# Side-chain substitutions in a minibinder for a mannose-6-phosphate isomerase domain protein

The target was a mannose-6-phosphate isomerase type II C-terminal domain-containing protein: MSDQKKEIFDSVAQRLKIEGFNVVNRDETRPWGGFFVIDEEQAQQFANVYFDKLNVDDLKISGKLSPKILIVAPNTRLSWQYHHRRAEIWRVVNGTVGVSTSDTDEQGPVQQLAPGQTIKLKQGERHRLIGLDDWGIVSEIWQHTDPENPSDENDIVRVQDDFGR

The starting design was a helical minibinder of 69 residues: MDEVEKIIEEFSELTEILEKNWDEEPAERLLELLEEMYEIYKEKKSLRKIFNDLWAVFGRIVRKHKRKE

Backbone model:
């Protein structure tokens, strides 16, 4: 696992470098995988490459988009979670992933998303990204809903977490 | 001949080599082809699936052989 994790993260970093993106933060320490944070000044470039045909002004609810690449390990899942101050848009870059959503704390059925498919996750909507048979790579944009208090990594309620967080 | 077709052809030949034995020179050439493909993709967004597929193949080769240079 850790050798494959390092290799997948290094490969994604290499892709982002070739694409000309400035990675302002990365986190490889998550038990389910991790992520790269892309420079906000490149949000339009990121949308052009990873979401195609999207104008960032049409995506923003307020302020910024906080673009990221998520990496999820096979047979692993993120927490069943929601956010108070943001919505999210995911598009699968590589691999097939599972996603569960619900308007309540009760987990809904898992749907599969293949590369190129997109899902929009509303503010307060419970959701979980699920790694299936192979590593999943997902592009993510945040839509910040509170202009006076933009969302951040601490804006998370974990209803259930395989890792006890 | 279409430059995309030439890239895909050379990419395929190098992946066959790397599937058998990892070697730094062919692996570096794949990365050069990915960079060339990115420059074309920027001008022609219809190539998104092809571009992502090539990255997916490269990633699988790297993971299979567990080598990075």
């Amino acid at each position: 696992m850790s050798d494959q994790k390092k290799e997948i993260f290094d490969s994604v970093a290499q892709r982002l470098k070739i694409e000309g993106f400035n990675v302002v933060n990365r986190d490889e320490t998550r038990p389910w995988g991790g992520f790269f944070v892309i420079d906000e000044e490149q949000a339009q470039q990121f949308a052009n490459v990873y979401f195609d045909k999207l104008n960032v002004d049409d995506l923003k609810i307020s302020g910024k988009l906080s673009p990221k690449i998520l990496i999820v390990a096979p047979n692993t899942r993120l927490s069943w979670q929601y956010h108070h101050r943001r919505a999210e848009i995911w598009r699968v870059v590589n691999g097939t992933v599972g996603v569960s959503t619900s308007d309540t704390d009760e987990q809904g059925p898992v749907q599969q998303l293949a590369p190129g498919q997109t899902i929009k996750l509303k503010q307060g909507e419970r959701h979980r990204l699920i790694g299936l048979d192979d590593w999943g790579i997902v592009s993510e944009i945040w839509q910040h809903t509170d202009p006076e208090n933009p969302s951040d990594e601490n804006d998370i309620v974990r209803v259930q977490d395989d890792f006890g967080r | 001949m279409d430059e995309v077709e030439k890239i895909i052809e050379e990419f395929s030949e190098l992946t066959e080599i790397l599937e058998k034995n990892w070697d730094e020179e062919p692996a570096e050439r794949l990365l050069e082809l990915l960079e060339e493909m990115y420059e074309i993709y920027k001008e022609k967004k219809s190539l998104r699936k092809i571009f992502n597929d090539l990255w997916a193949v490269f990633g699988r080769i790297v993971r299979k052989h567990k080598r990075k240079e």

The site centred on the target helix bearing Glu7, Gln14, Arg15, Ile18 and Glu19. It extended to the stretch from Asn48 to Asp52, the strand residues Arg91 and Asn94, and the loop containing Asp134. The binder faced this surface with its second and third helices. All structures and effects on binding described here were inferred by computation, and none was observed experimentally.

## Leu31 to His

Leu31, on the binder's second helix, lay against target Gln14. Its replacement by histidine was predicted to diminish binding relative to the starting design. No reliable complex emerged, so the new contacts were unknown, although a rigid ring may have fitted poorly beside Gln14.

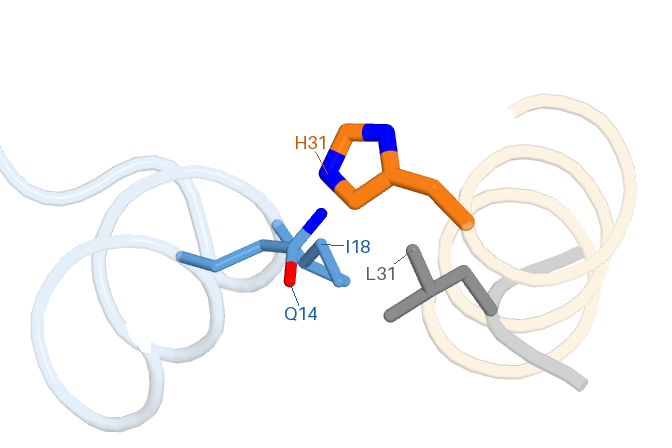
Leu31 to His near target Gln14 and Ile18, with the old side chain gray, the new one orange and target residues blue. Only one of the repeated predictions is pictured each time, with dashes for its possible hydrogen bonds; the text counts only contacts that most of the models share.

## Tyr38 to Lys

Further along the same helix, Tyr38 rested on target Glu19 and hydrogen-bonded to its backbone. Lysine at this position was predicted to diminish binding, and the binder could not be placed with confidence. A positive charge near the glutamate was apparently no substitute for the ring and its hydroxyl.

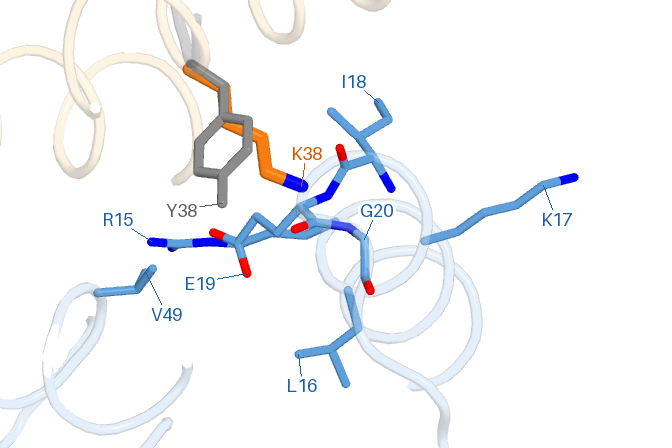
Tyr38 to Lys, overlaid on the earlier pose, near target Ile18, Glu19 and Val49.

## Arg63 to Leu

Arg63, on the binder's third helix, formed a salt bridge with target Asp134. Changing it to leucine was predicted to diminish binding and left the binding geometry uncertain. Leucine cannot pair with a carboxylate, and the starting interface may have been too marginal to spare that interaction.

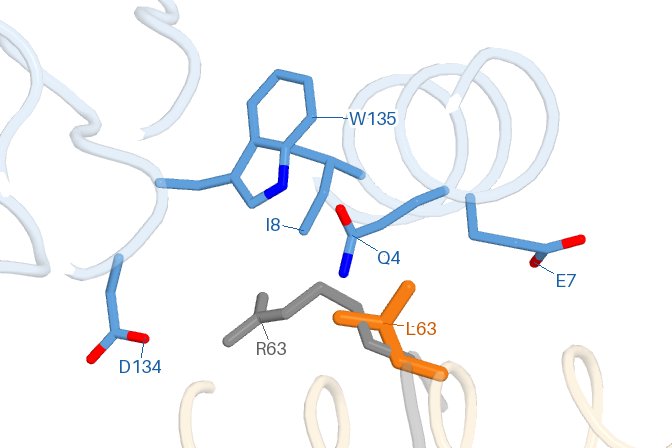
Arg63 to Leu among target Gln4, Ile8, Asp134 and Trp135.

## Tyr38 to Asn, Ala56 to Ile and Phe58 to Ser

This variant combined Tyr38 to Asn, at the contact with target Glu19, with Ala56 to Ile and Phe58 to Ser on the third helix. Ala56 had only grazed target Asn94, and Phe58 had lightly touched target Ser11 and Gln14. Together the substitutions were predicted to diminish binding, and they gave no dependable pose. Loss of the tyrosine was a plausible cause, but it could not be separated from the other changes.

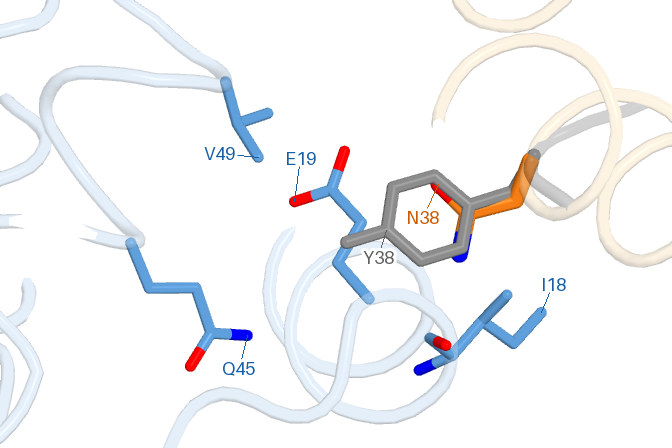
Tyr38 to Asn, overlaid on the earlier pose, near target Ile18, Glu19, Gln45 and Val49.

## Lys45 to Ser

Lys45, early in the third helix, hydrogen-bonded to the backbone of target Asn48 and leaned on target Asp52. Shortening it to serine left predicted binding essentially unchanged. The serine merely brushed target Lys53, which suggested that the lysine's contacts had contributed little. The substitution was not kept.

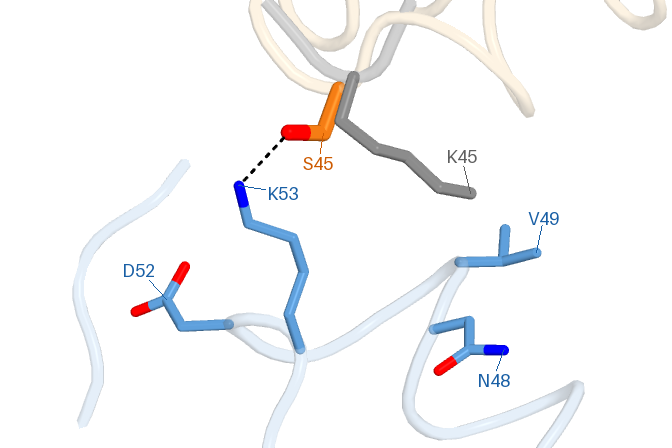
Lys45 to Ser beside target Asn48, Val49, Asp52 and Lys53.

## Asn52 to Val

Binder Asn52, on the third helix, hydrogen-bonded to target Arg15 and also made a backbone hydrogen bond with target Asn94. Valine here was predicted to diminish binding. Its contacts could not be modelled reliably, but a nonpolar side chain presumably forfeited the bond to the arginine.

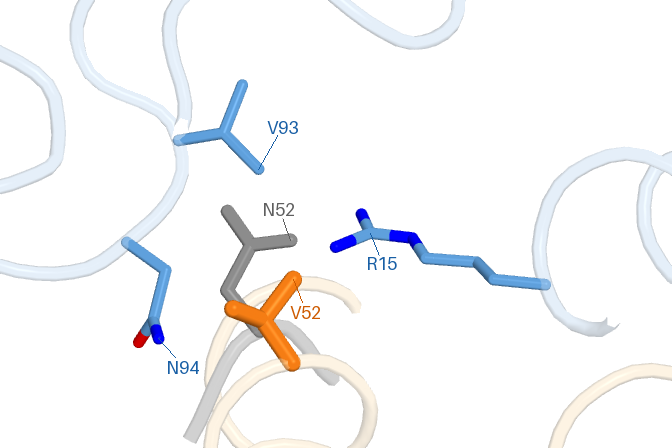
Asn52 to Val near target Arg15, Val93 and Asn94.

## Lys66 to Gln

Near the end of the third helix, Lys66 lay against target Glu7. Substitution with glutamine was expected to diminish binding, and no trustworthy pose was obtained. Altered packing or loss of charge near the glutamate might have mattered in this design, but the contacts did not settle the cause.

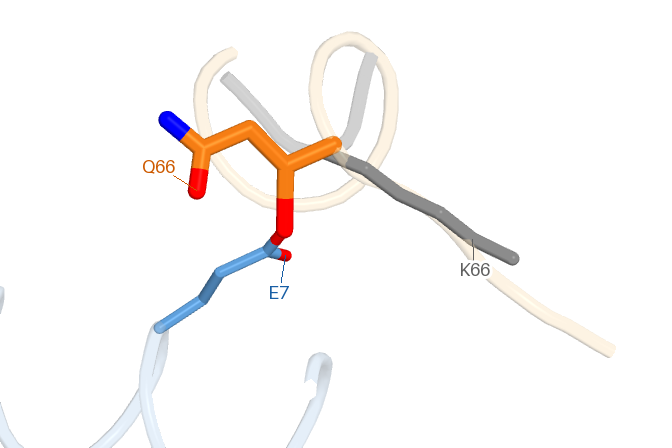
Lys66 to Gln beside target Glu7.

## Leu31 to Glu

Binder Leu31, the neighbour of target Gln14, was next exchanged for glutamate. Predicted binding stayed about level. Glu31 hydrogen-bonded to Gln14, and binder Leu34 came against target Ile18. Meanwhile binder Trp55 left Ile18 to contact target Ser11 and hydrogen-bond to its backbone. These gains and losses may have cancelled, and the starting sequence remained the best design so far.

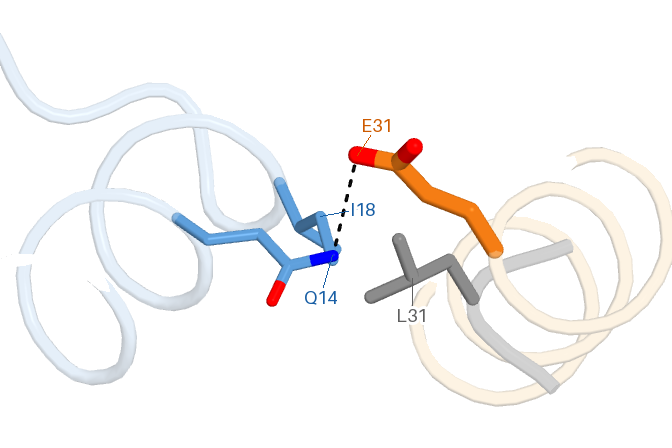
Leu31 to Glu near target Gln14 and Ile18.

## Glu35 to Asp, Tyr38 to Pro and Phe51 to Pro

Glu35 to Asp and Tyr38 to Pro altered second-helix residues that touched target Ile18 and Glu19, respectively, while Phe51 to Pro altered a third-helix contact with target Arg15. The combination was predicted to diminish binding and yielded no credible complex. Proline lacks the backbone amide hydrogen needed within a helix, so both helices may have been distorted, though no single substitution could be blamed.

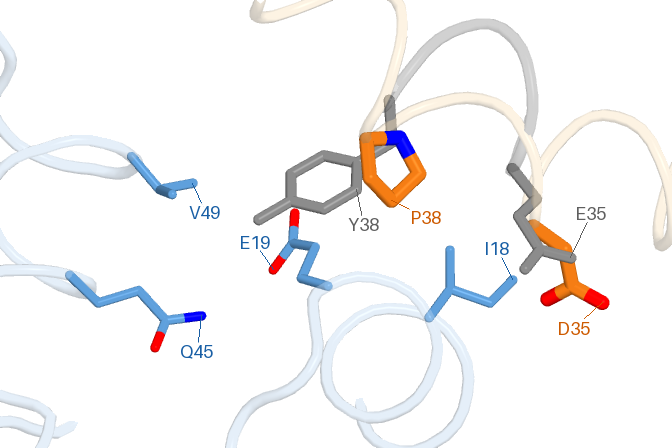
Tyr38 to Pro and Glu35 to Asp, overlaid on the earlier pose, near target Ile18 and Glu19.

## Phe51 to Tyr

Binder Phe51, whose ring rested on target Arg15, was changed to tyrosine. This was predicted to boost binding greatly. Tyr51 hydrogen-bonded to target Glu19 in place of the packing on Arg15, while binder Arg48 lost its bond to the backbone of target Val49. The added hydroxyl probably accounted for the gain, since the ring could hold this donor within reach of the carboxylate. The variant became the best design so far.

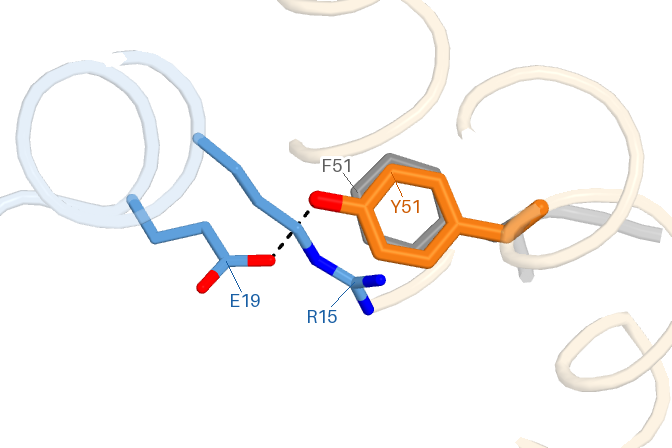
Phe51 to Tyr beside target Arg15 and Glu19.

## Trp55 to Gln

In the Tyr51 design, Trp55 in the middle of the third helix covered target Arg15 and Ile18. Replacing it with glutamine was predicted to diminish binding sharply, and the binder's placement became uncertain. A smaller, polar side chain probably could not reproduce the broad contact of the indole with the isoleucine and the arginine.

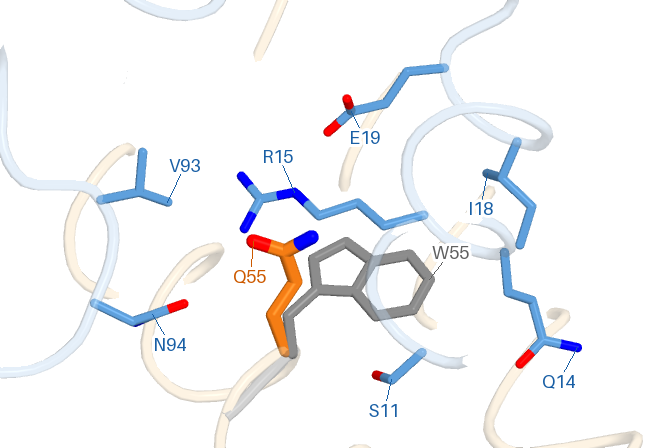
Trp55 to Gln, overlaid on the earlier pose, near target Ser11, Gln14, Arg15 and Ile18.

## Gly59 to Ile

One helical turn further on, binder Gly59 scarcely reached target Ser11. Isoleucine in its place was predicted to boost binding and was carried forward with Tyr51. The new side chain made only glancing contact with target Ile8, Ser11 and Ile137. However, binder Arg63 and Arg67 now met target Gln4, and binder Arg48 regained its bond to target Val49, while binder Asn52 lost its backbone bond with target Asn94. Replacing flexible glycine may have steadied the helix or adjusted how it sat.

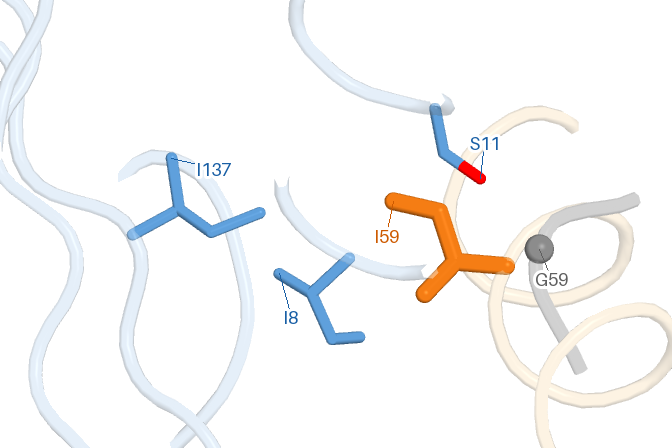
Gly59 to Ile facing target Ile8, Ser11 and Ile137.

## Tyr51 to Asn

Binder Tyr51, the hydrogen-bond partner of target Glu19, was replaced by asparagine. Compared with the best design so far, this was predicted to diminish binding severely, and no reliable pose was found. Asparagine can also donate hydrogen bonds, so the position appeared to need the reach or aromatic bulk of tyrosine as well.

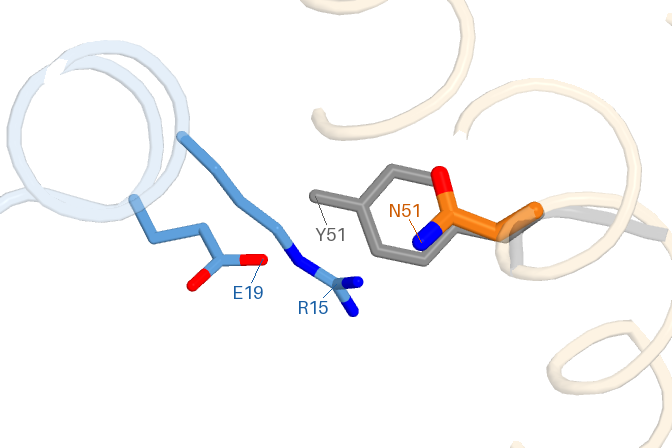
Tyr51 to Asn, overlaid on the earlier pose, beside target Arg15 and Glu19.

## Arg63 to Leu alongside Tyr51 and Ile59

Arg63 to Leu was tried again in the design carrying Tyr51 and Ile59, where the arginine touched target Gln4 as well as pairing with target Asp134. Here it was predicted to boost binding, and it was retained. Leu63 nestled against target Gln4, Ile8 and Trp135 and made a backbone hydrogen bond with Gln4, although binder Arg67 lost its contact with that residue. With the helix perhaps better anchored by the intervening substitutions, nonpolar packing seemed to outweigh the salt bridge. The same substitution thus had opposite computed effects in two backgrounds.

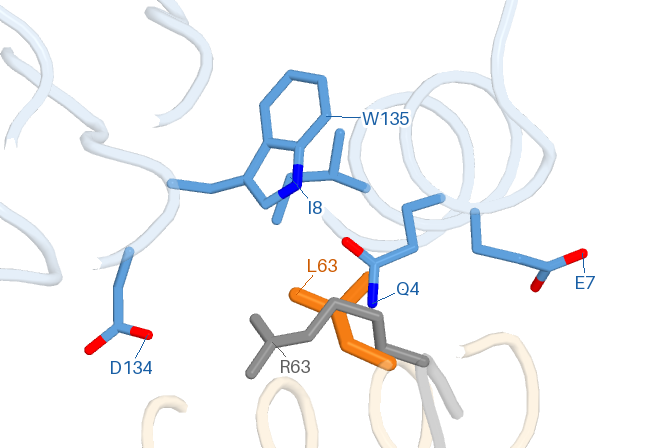
Arg63 to Leu among target Gln4, Glu7, Ile8, Asp134 and Trp135.

## Glu69 to Gln

Glu69, in the loop at the binder's C-terminus, had no persistent contact with the target. Changing it to glutamine made no appreciable difference to predicted binding. Gln69 likewise found no steady partner, which probably explained the result, and the variant was set aside.

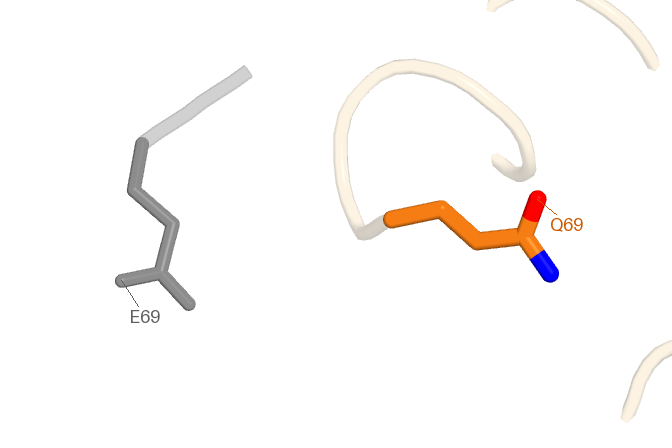
Glu69 to Gln, with the old binder overlaid on the new pose and no target residue near enough to draw.

## Arg48 to Lys, Lys66 to Ala and Glu69 to Gln

This variant joined Arg48 to Lys and Lys66 to Ala, both on the third helix, with Glu69 to Gln at the free terminus. Arg48 had hydrogen-bonded to the backbones of target Asn48 and Val49 and formed a salt bridge with target Asp52, close to the like charge of target Arg91. Lys66 had rested on target Glu7. The set was predicted to boost binding, and all three substitutions were kept.

Lys48 preserved the arginine's interactions, remained near Arg91 and added a bond to the backbone of target Phe51. Ala66 fitted against target Asp3, Gln4 and Glu7, Gln69 skimmed Asp3, and binder Arg67 returned to Gln4. Lysine may have suited the cluster of backbone carbonyls, and alanine may have allowed a closer approach. Glu69 to Gln alone had been neutral, which pointed to the other two substitutions without distinguishing between them.

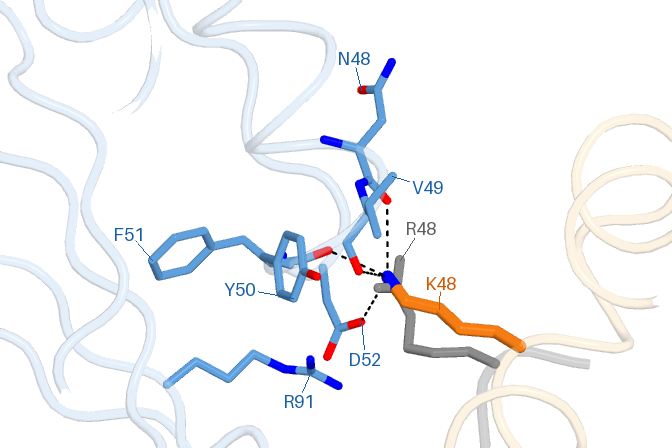
Arg48 to Lys near target Asn48, Val49, Phe51, Asp52 and Arg91.

## Asp2 to Ser, Ile17 to Glu and Trp55 to Met

Asp2 to Ser, in the binder's N-terminal loop, and Ile17 to Glu, in its first helix, involved residues without lasting target contacts. They accompanied Trp55 to Met, at the position covering target Arg15 and Ile18. This variant was predicted to diminish binding and was not adopted. Ser2 and Glu17 stayed clear of the interface, while Met55 held on to Arg15 but not Ile18. Binder Tyr51 gained packing against target Glu19, and binder Leu63 lost its packing against target Gln4. The smaller surface of methionine was the likeliest cause, although effects of the other two substitutions on the fold could not be excluded.

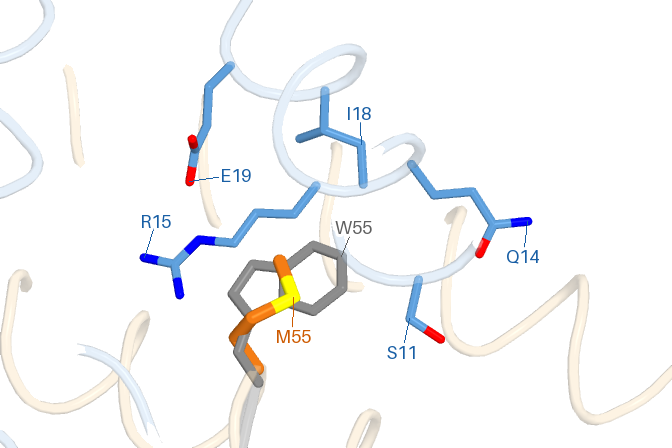
Trp55 to Met near target Gln14, Arg15 and Ile18.

## The resulting design and the preferences of the site

The best design overall was: MDEVEKIIEEFSELTEILEKNWDEEPAERLLELLEEMYEIYKEKKSLKKIYNDLWAVFIRIVLKHARKQ

It carried Arg48 to Lys, Phe51 to Tyr, Gly59 to Ile, Arg63 to Leu, Lys66 to Ala and Glu69 to Gln. Together these were predicted to boost binding greatly over the start, and the interface was modelled with confidence. In that model, binder Val62 lay against target Glu7, and binder Arg67 supplied the salt bridge to target Asp134 once made by Arg63.

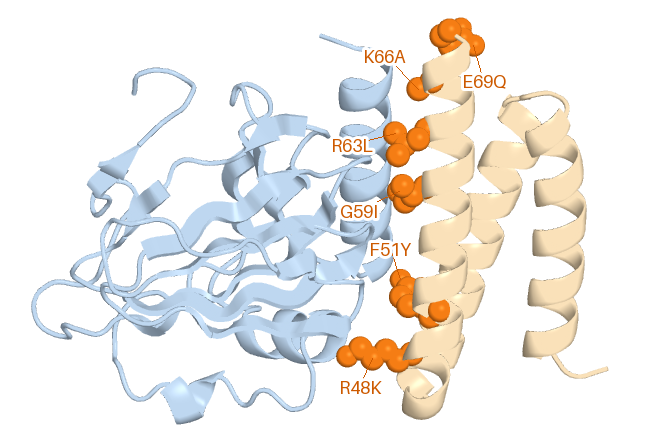
The whole final complex, with the target pale blue, the binder pale orange and side chains differing from the start as orange spheres.

The predictions favored a binder that met target Arg15, Ile18 and Glu19 with large aromatic side chains and well-placed hydrogen bonds. Tyr51 and Trp55 had the clearest roles, supported by Tyr38 and the polar Asn52. Once Tyr51 was present, they favored isoleucine over glycine at binder position 59, and then leucine at 63 against target Ile8 and Trp135. Lysine at 48, facing backbone carbonyls and target Asp52, and a small alanine at 66 were favored as part of a combination.

Binder positions 45 and 69 tolerated the substitutions tried, and position 31 accepted leucine or glutamate. The predictions argued against histidine at 31, valine at 52, non-aromatic residues at 38, 51 or 55, and probably proline within the contacting helices. They also disfavored glutamine at 66 and leucine at 63 in the starting design, which suggested securing the central contacts before reshaping the far end of the third helix.